# Redesigning a nanobody against a KTSC domain-containing protein

The target is a KTSC domain-containing protein from Cytophagales.

Target sequence: MRIVKELVKSDIKISIFSWNGKYLLKFEQGDIEQTYKIDEYDIISEDDLDKLITDEFLKDLQQQFITMNKMFTKHSEHIL

Starting nanobody, numbered sequentially along the chain: EVQLVESGGGLVQAGGSLRLSCVASGIDVKDHGLAWYRQPPGNERDWVATIYDDYTYYADSVKGRFTVSRDNAKNTLYLQMNSLEPEDTATYYCWDFEGRIWGQGTLVTVSS

Computed backbone of the complex, before any changes:
């Protein structure tokens, strides 16, 4: 597994890995993460992965974190 | 150690307004995604509003009536609640996405 890029925007940690013929784009906030996998053959240039990390994408990722936390809080409240 | 302390709850008549405060320690509110949740009596906690970086997010039930904001100098998160309805009656909690830390809550009661 090769680390392509790591950065932080506010409290979202962003990690891009190359593993087993795929790029893994991992976004973490607290105990929740989202990982998106792209076949390396589908990407013309590795530098294009940086262009995906936009303020607009982060805004949408934060909306998903809101939804994921709502769901997990609801379903885990009896055991936490 | 991270702590979140809510205040500003109370009894208010329908149509009224309240501003809730959440004072943070152990984190800088400017660097964290933070949210308000509420728990109506006898019900589950439900998401109300979130602030992340320069973006704000609202549940449909409060959109246009509630405004989330922060004051970085006071390390405080706010919830301005306008046009309050009896359905807004709940204990309101501040929440930190990164640490998954809850405050103790502040009770808001909206009377008809």
């Amino acid at each position: 597994m090769r680390i392509v890029k790591e950065l932080v925007k506010s409290d979202i940690k962003i990690s891009i890995f190359s593993w087993n013929g795929k790029y893994l784009l991992k976004f973490e906030q607290g105990d929740i993460e989202q990982t998106y996998k792209i076949d390396e053959y589908d990407i013309i240039s590795e530098d294009d992965l940086d262009k995906l990390i936009t303020d607009e994408f982060l805004k949408d990722l934060q909306q998903q974190f809101i939804t994921m936390n709502k769901m997990f809080t609801k379903h885990s409240e009896h055991i936490l | 150690e991270v702590q979140l302390v809510e205040s500003g709850g109370g009894l208010v008549q329908a149509g009224g307004s309240l501003r809730l405060s959440c004072v943070a320690s152990g984190i800088d509110v400017k660097d964290h995604g933070l949210a308000w949740y509420r728990q109506p009596p006898g019900n589950e906690r439900d998401w109300v509003a979130t602030i992340y970086d320069d973006y704000t997010y609202y549940a449909d039930s409060v959109k246009g009536r509630f405004t989330v904001s922060r004051d970085n100098a006071k390390n405080t998160l706010y919830l301005q609640m306008n046009s309050l309805e009896p359905e807004d009656t709940a204990t309101y909690y501040c929440w930190d996405f990164e640490g998954r830390i809850w405050g103790q809550g502040t009770l808001v009661t909206v009377s008809s």

All structures and binding effects here are computed rather than measured, so they may be mistaken.

## 1. D31W and R100F

The starting nanobody is the first template. Its Asp31, in CDR1, makes a backbone hydrogen bond to target Ser10, while Arg100 in CDR3 forms a salt bridge with the target's own Asp31 and a hydrogen bond with target Asn69.

The variant is predicted to bind far worse, with no reliable pose. Phenylalanine can supply neither of arginine's polar links, though the bulky tryptophan may also matter.

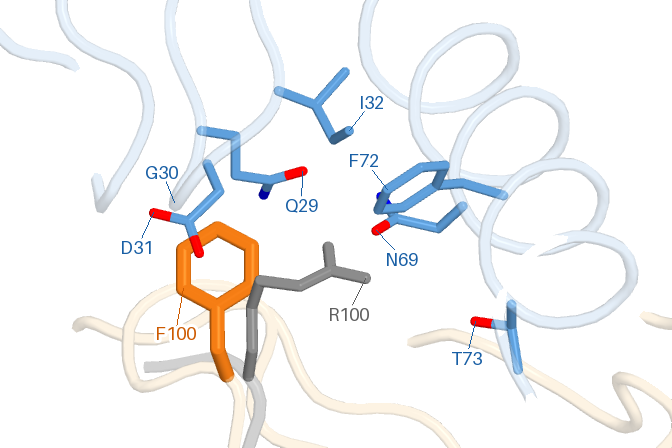
R100F near target Asp31, Asn69 and Thr73, with the old side chain gray, the new one orange and target residues blue. These views use one predicted model apiece and draw its polar contacts as dashes; a bond that most other predictions lack is treated as absent in the text.

## 2. T50I and Y57L

Both replacements are in CDR2. Thr50 touches target Ile66, and Tyr57 lies along the target's Lys59, Gln62, Gln63 and Ile66, hydrogen bonding to the Lys59 backbone.

Predicted binding is much worse, and no dependable complex emerges. Greasy side chains might seem suited to Ile66, but leucine lacks tyrosine's broad ring, and both replacements remove a hydroxyl.

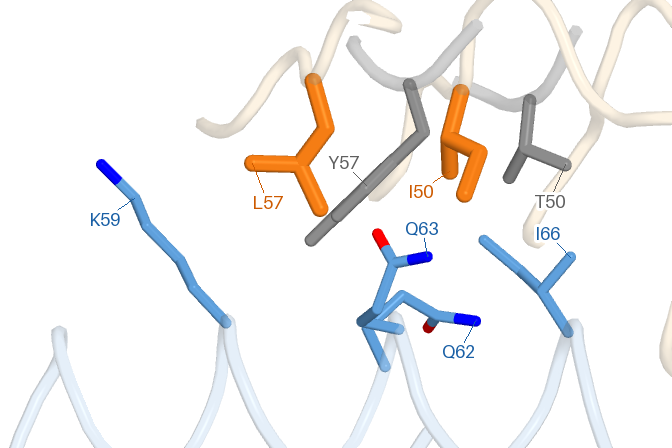
T50I and Y57L beside target Lys59, Gln62, Gln63 and Ile66.

## 3. Y57F and F97L

Tyr57 loses only the hydroxyl that can bond to target Lys59. Leucine replaces Phe97, the CDR3 ring resting against target Gln29, Ile66 and Asn69.

The pair is predicted to bind far worse, leaving the nanobody's placement uncertain. The missing hydroxyl, the smaller surface at 97, or both could be responsible.

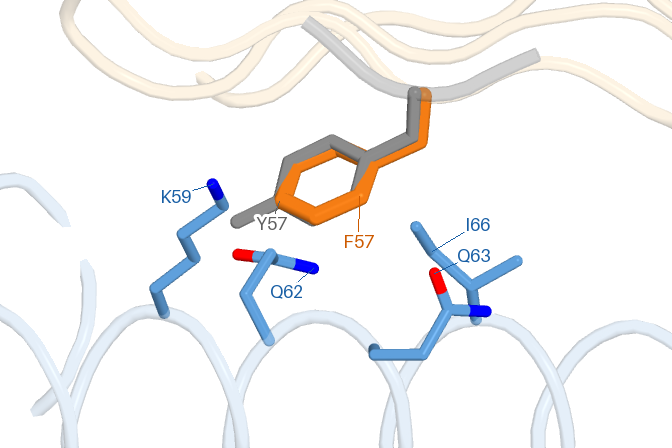
Y57F with target Lys59, Gln62, Gln63 and Ile66.

## 4. Y55R and F97V

Tyr55 in CDR2 leans on target Lys59 and becomes arginine. Valine takes over from Phe97 at target Gln29, Ile66 and Asn69.

This variant is predicted to bind worse. It docks differently, with Arg55 against target Asn69 and Val97 against Gln62, Gln63 and Ile66. A positive charge near Lys59 and a smaller residue at 97 may each disfavor the original arrangement.

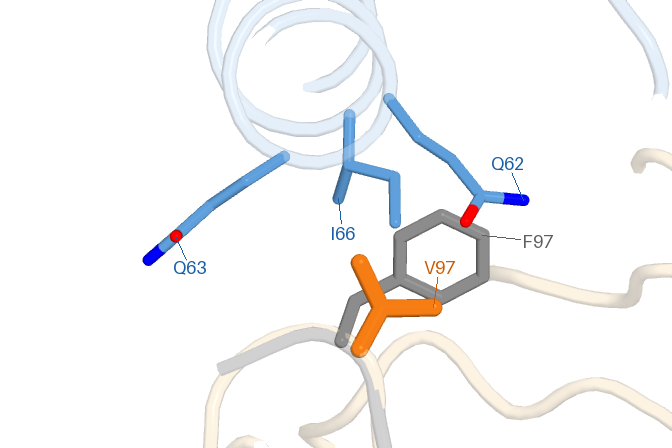
F97V superimposed near target Gln62, Gln63 and Ile66.

## 5. D31Y and R100W

Aromatic rings replace binder Asp31, whose backbone bonds to target Ser10, and Arg100, the partner of target Asp31 and Asn69.

The model predicts much worse binding and settles on no pose. Tryptophan can donate a hydrogen bond but carries no charge, so the lost salt bridge is a plausible cause.

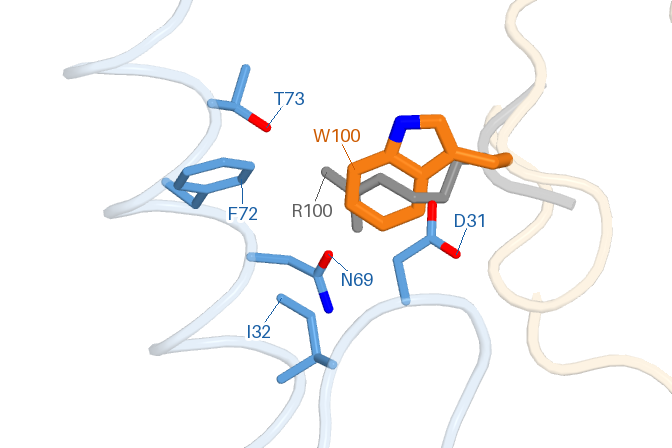
R100W alongside target Asp31, Asn69 and Thr73.

## 6. Y55P and Y57F

Both CDR2 tyrosines meet target Lys59: Tyr55 by packing, Tyr57 also through a hydrogen bond.

Changing them together is predicted to make binding far worse, without a trustworthy structure. Proline removes a ring and restricts the loop's backbone, which may compound the loss of Tyr57's hydroxyl.

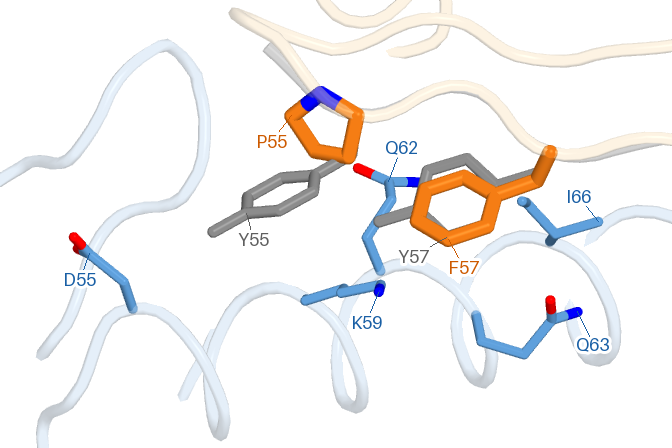
Y55P and Y57F near target Asp55, Lys59 and Gln62.

## 7. D28A and F97Y

Asp28 in CDR1 has no lasting contact with the target. Phe97, against target Gln29, Ile66 and Asn69, gains a hydroxyl.

The variant is predicted to bind better and becomes the template. Ala28 makes no steady contact either, and Tyr97 keeps Gln29 and Asn69 but loosens from Ile66. These contacts do not explain the gain. Tyrosine may suit the polar neighbors, or removing an acid may help indirectly.

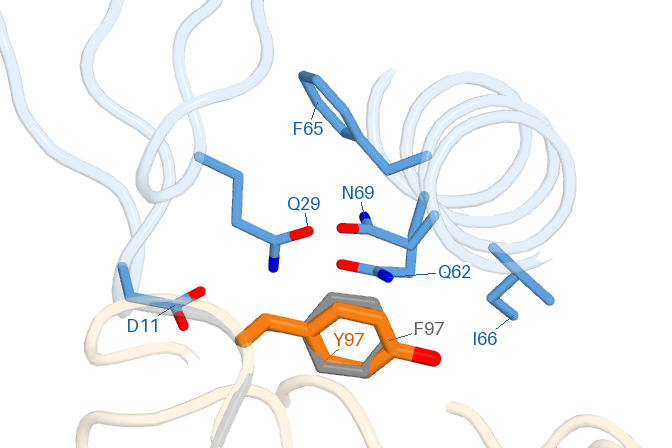
F97Y among target Gln29, Ile66 and Asn69.

## 8. Y52H and E98R

Tyr52 in CDR2 hydrogen bonds to the backbone of target Lys9 and touches Ser10, Ile12 and Gln62. Glu98 in CDR3 sits against a like charge, target Asp11.

The result is predicted to bind far worse, although its new contacts look attractive. Arg98 forms a salt bridge with Asp11, His52 bonds to Gln62 and the Ser10 backbone, and binder Asp53 also bonds to Ser10. Meanwhile, position 52 leaves Lys9 and Ile12, and binder Asp31 loses its backbone bonds to Ser10 and Asp11. The contacts alone do not account for so large a drop.

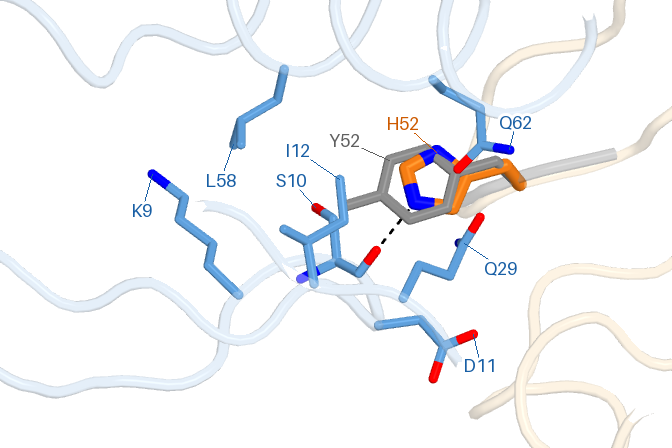
Y52H beside target Lys9, Ser10, Ile12 and Gln62.

## 9. K30H and W95N

Lys30 in CDR1 only grazes target Ser10, and Trp95 in CDR3 just brushes target Asn69.

Binding is predicted to be much worse, with no convincing pose. Such light contacts offer little explanation, but tryptophan's bulk may help hold CDR3 in shape.

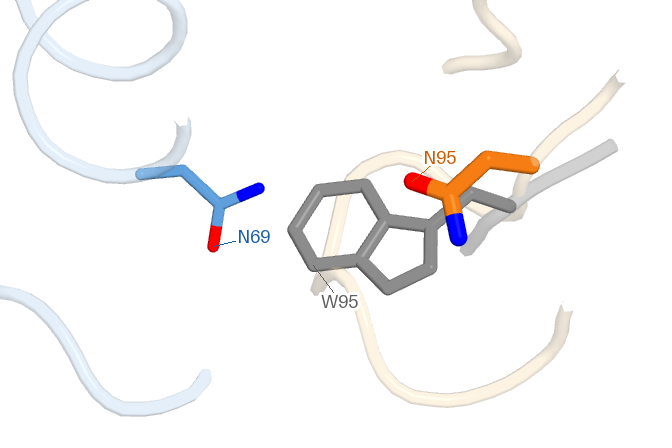
W95N next to target Asn69.

## 10. Y52Q and G99T

Glutamine replaces Tyr52, which bonds to the target's Lys9 backbone and meets Ser10, Ile12 and Gln62. Threonine replaces Gly99, a CDR3 residue with no stable target contact.

This variant is predicted to bind better and takes over as the template. Gln52 hydrogen bonds to target Asp11 and stays against Gln62, while Thr99 gains no steady partner. Elsewhere, framework Glu44 forms a salt bridge with target Lys74, and binder Asp53 settles against Ser10. Binder Asp31 gives up its backbone bonds to Ser10 and Asp11, and Tyr57 its bond to Lys59.

A flexible amide may fit the acidic target loop well, and threonine may stiffen CDR3, but their effects cannot be separated.

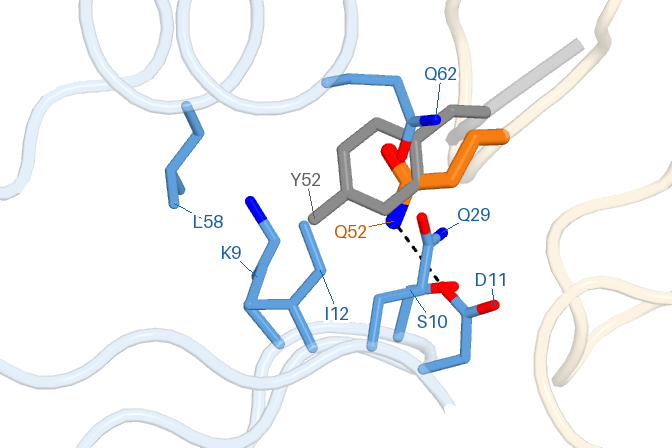
Y52Q with target Lys9, Ser10, Asp11 and Gln62.

## 11. Q52Y and E98D

Gln52, bonded to target Asp11 and touching Gln62, returns to tyrosine. Glu98, now only skimming target Asp11 and Gly30, is shortened.

Far worse binding is predicted, and the pose is unresolved. Tyrosine worked in earlier templates, so it may fit poorly with Thr99 present, or the shorter acid may be at fault.

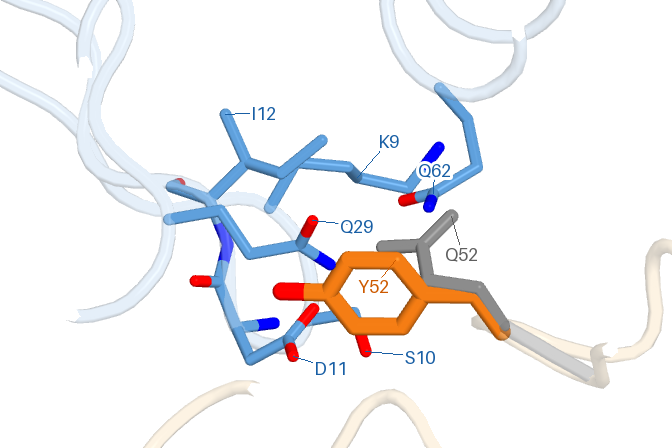
Q52Y near target Ser10, Asp11 and Gln62.

## 12. Q52Y and R100G

Tyrosine again replaces Gln52, the partner of target Asp11. Glycine replaces Arg100, which lies against target Asp31 and hydrogen bonds to Asn69 and Thr73.

The variant is predicted to bind much worse and finds no clear placement. Deleting arginine's side chain removes its links to the target helix, probably adding to any cost at 52.

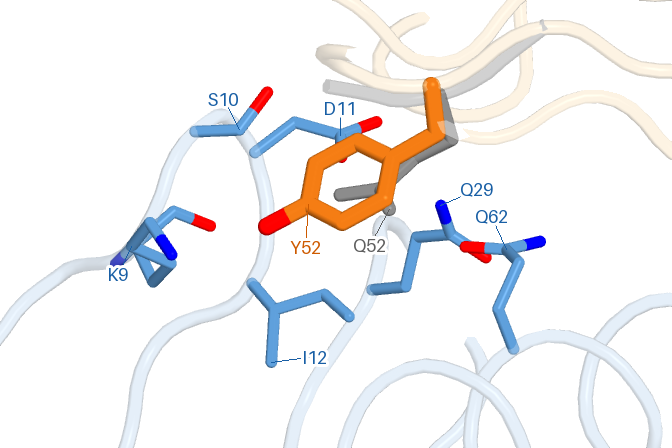
Q52Y amid target Lys9, Asp11, Ile12 and Gln62.

## 13. D31Q and Y55D

Binder Asp31 lightly touches target Ser10 and Asp11. Tyr55 rests on target Lys59 and, in this template, hydrogen bonds to target Asp55.

Predicted binding is far worse, with no credible complex. An aspartate at 55 could attract Lys59, but it lacks the ring and may repel the target's Asp55.

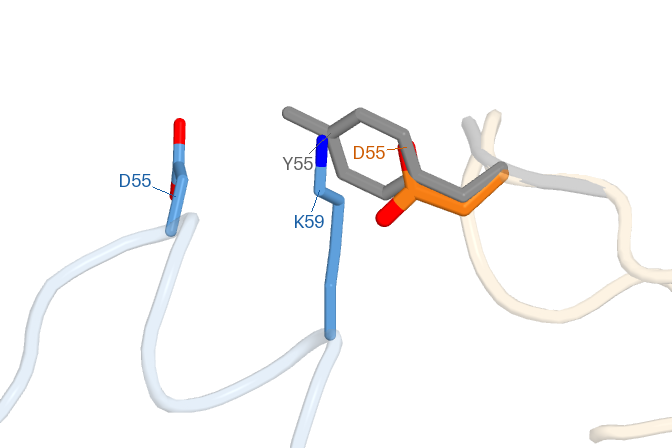
Y55D beside target Asp55 and Lys59.

## 14. Y57F and Y97F

Hydroxyls come off Tyr57, against target Gln62 and Ile66, and Tyr97, now against target Gln29, Ile66 and Asn69.

This small chemical change is predicted to bind far worse, and the pose becomes unreliable. Neither hydroxyl has a clear bonding partner in the template, so the contacts leave this unexplained. Still, every variant so far with Phe57 has fared poorly.

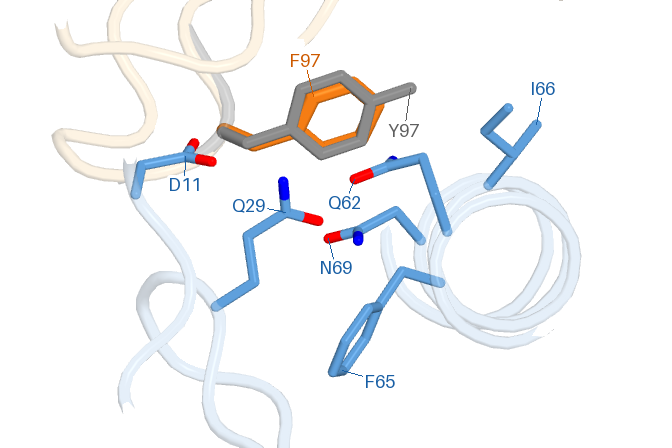
Y97F among target Gln29, Ile66 and Asn69.

## 15. Y55Q and Y57V

Smaller residues replace Tyr55, at target Asp55 and Lys59, and Tyr57, at target Gln62 and Ile66.

The model expects much worse binding and cannot place the nanobody with confidence. Glutamine can still hydrogen bond, but neither replacement offers a flat ring to cover the helix.

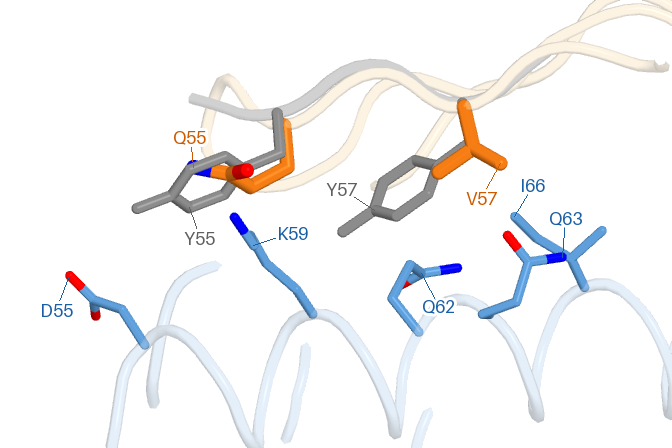
Y55Q and Y57V along target Asp55, Lys59, Gln62 and Ile66.

## 16. Y57S and Y97N

Tyr57 and Tyr97 share target Ile66, and also touch Gln62 and Gln29 with Asn69, respectively. Both become small and polar.

The variant is predicted to bind far worse, with no firm pose. Polar groups alone probably cannot replace the packing around Ile66.

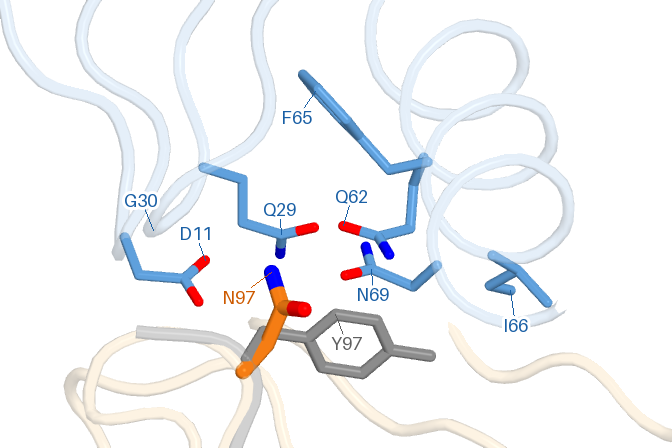
Y97N near target Gln29, Ile66 and Asn69.

## 17. D53L and Y97H

Asp53 in CDR2 touches target Ser10, while Tyr97 spans target Gln29, Ile66 and Asn69.

Binding is predicted to be much worse, and the complex is ill defined. Histidine's ring may be too small here, or leucine may be a poor neighbor for the polar Ser10.

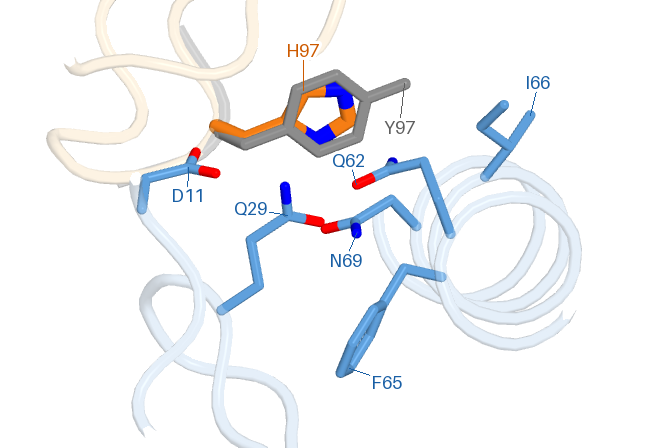
Y97H with target Gln29, Ile66 and Asn69.

## 18. G33N and Q52M

Both residues hydrogen bond to target Asp11: Gly33 in CDR1 through its backbone, and Gln52 from CDR2.

The variant is predicted to bind far worse. The nanobody shifts, putting Met52 against target Ile66, Thr67 and Lys70, with Asn33 just reaching Gln63. Methionine lacks glutamine's hydrogen bond donor, and a side chain at 33 may crowd the approach to Asp11.

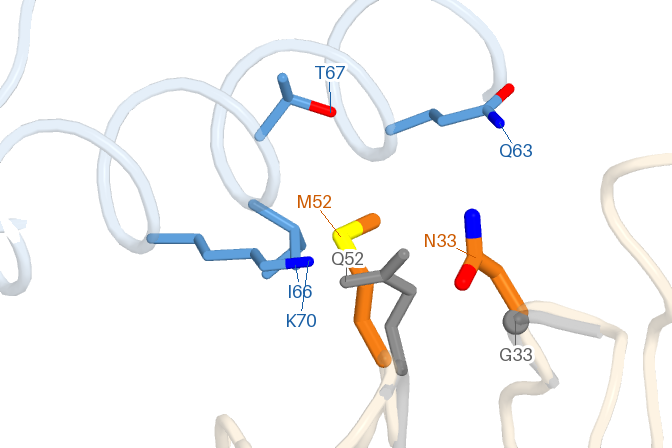
G33N and Q52M superimposed near target Gln63, Ile66, Thr67 and Lys70.

## What this target wants from a binder

The best design is variant 10, carrying D28A, Y52Q, F97Y and G99T. It is predicted to bind far better than the starting nanobody, with a confidently modelled interface.

Final sequence: EVQLVESGGGLVQAGGSLRLSCVASGIAVKDHGLAWYRQPPGNERDWVATIQDDYTYYADSVKGRFTVSRDNAKNTLYLQMNSLEPEDTATYYCWDYETRIWGQGTLVTVSS

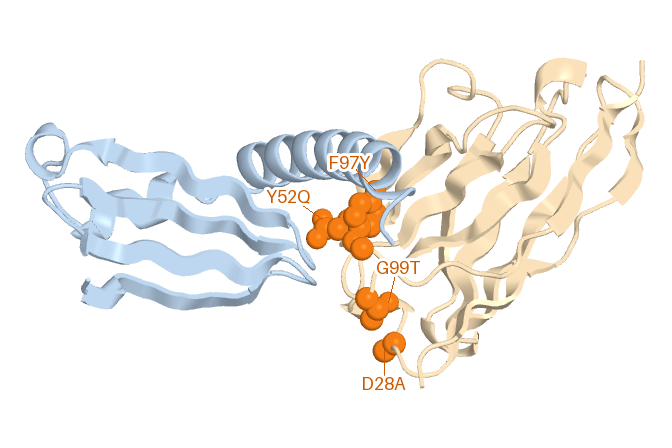
The final complex, with the target pale blue, the binder pale orange and side chains changed from the start as orange spheres.

The predictions favor broad side chains along the target helix. Binder Trp47, Thr50, Tyr57 and Tyr97 gather around target Ile66, Trp95 meets Asn69, and Tyr55 covers Lys59 while bonding to Asp55. Tyrosine, with both ring and hydroxyl, is the favored choice at 55, 57 and 97.

Around that patch, they favor polar partners: binder Gly33 and Gln52 for target Asp11, Asp53 beside Ser10, Glu44 for Lys74, and the long, positive Arg100 for Asp31, Asn69 and Thr73.

They argue against shrinking the aromatics, stripping Tyr57's hydroxyl, replacing Arg100 with an uncharged residue, or trusting a new salt bridge to guarantee a gain. Because every variant changes two positions, these preferences remain inferences from pairs.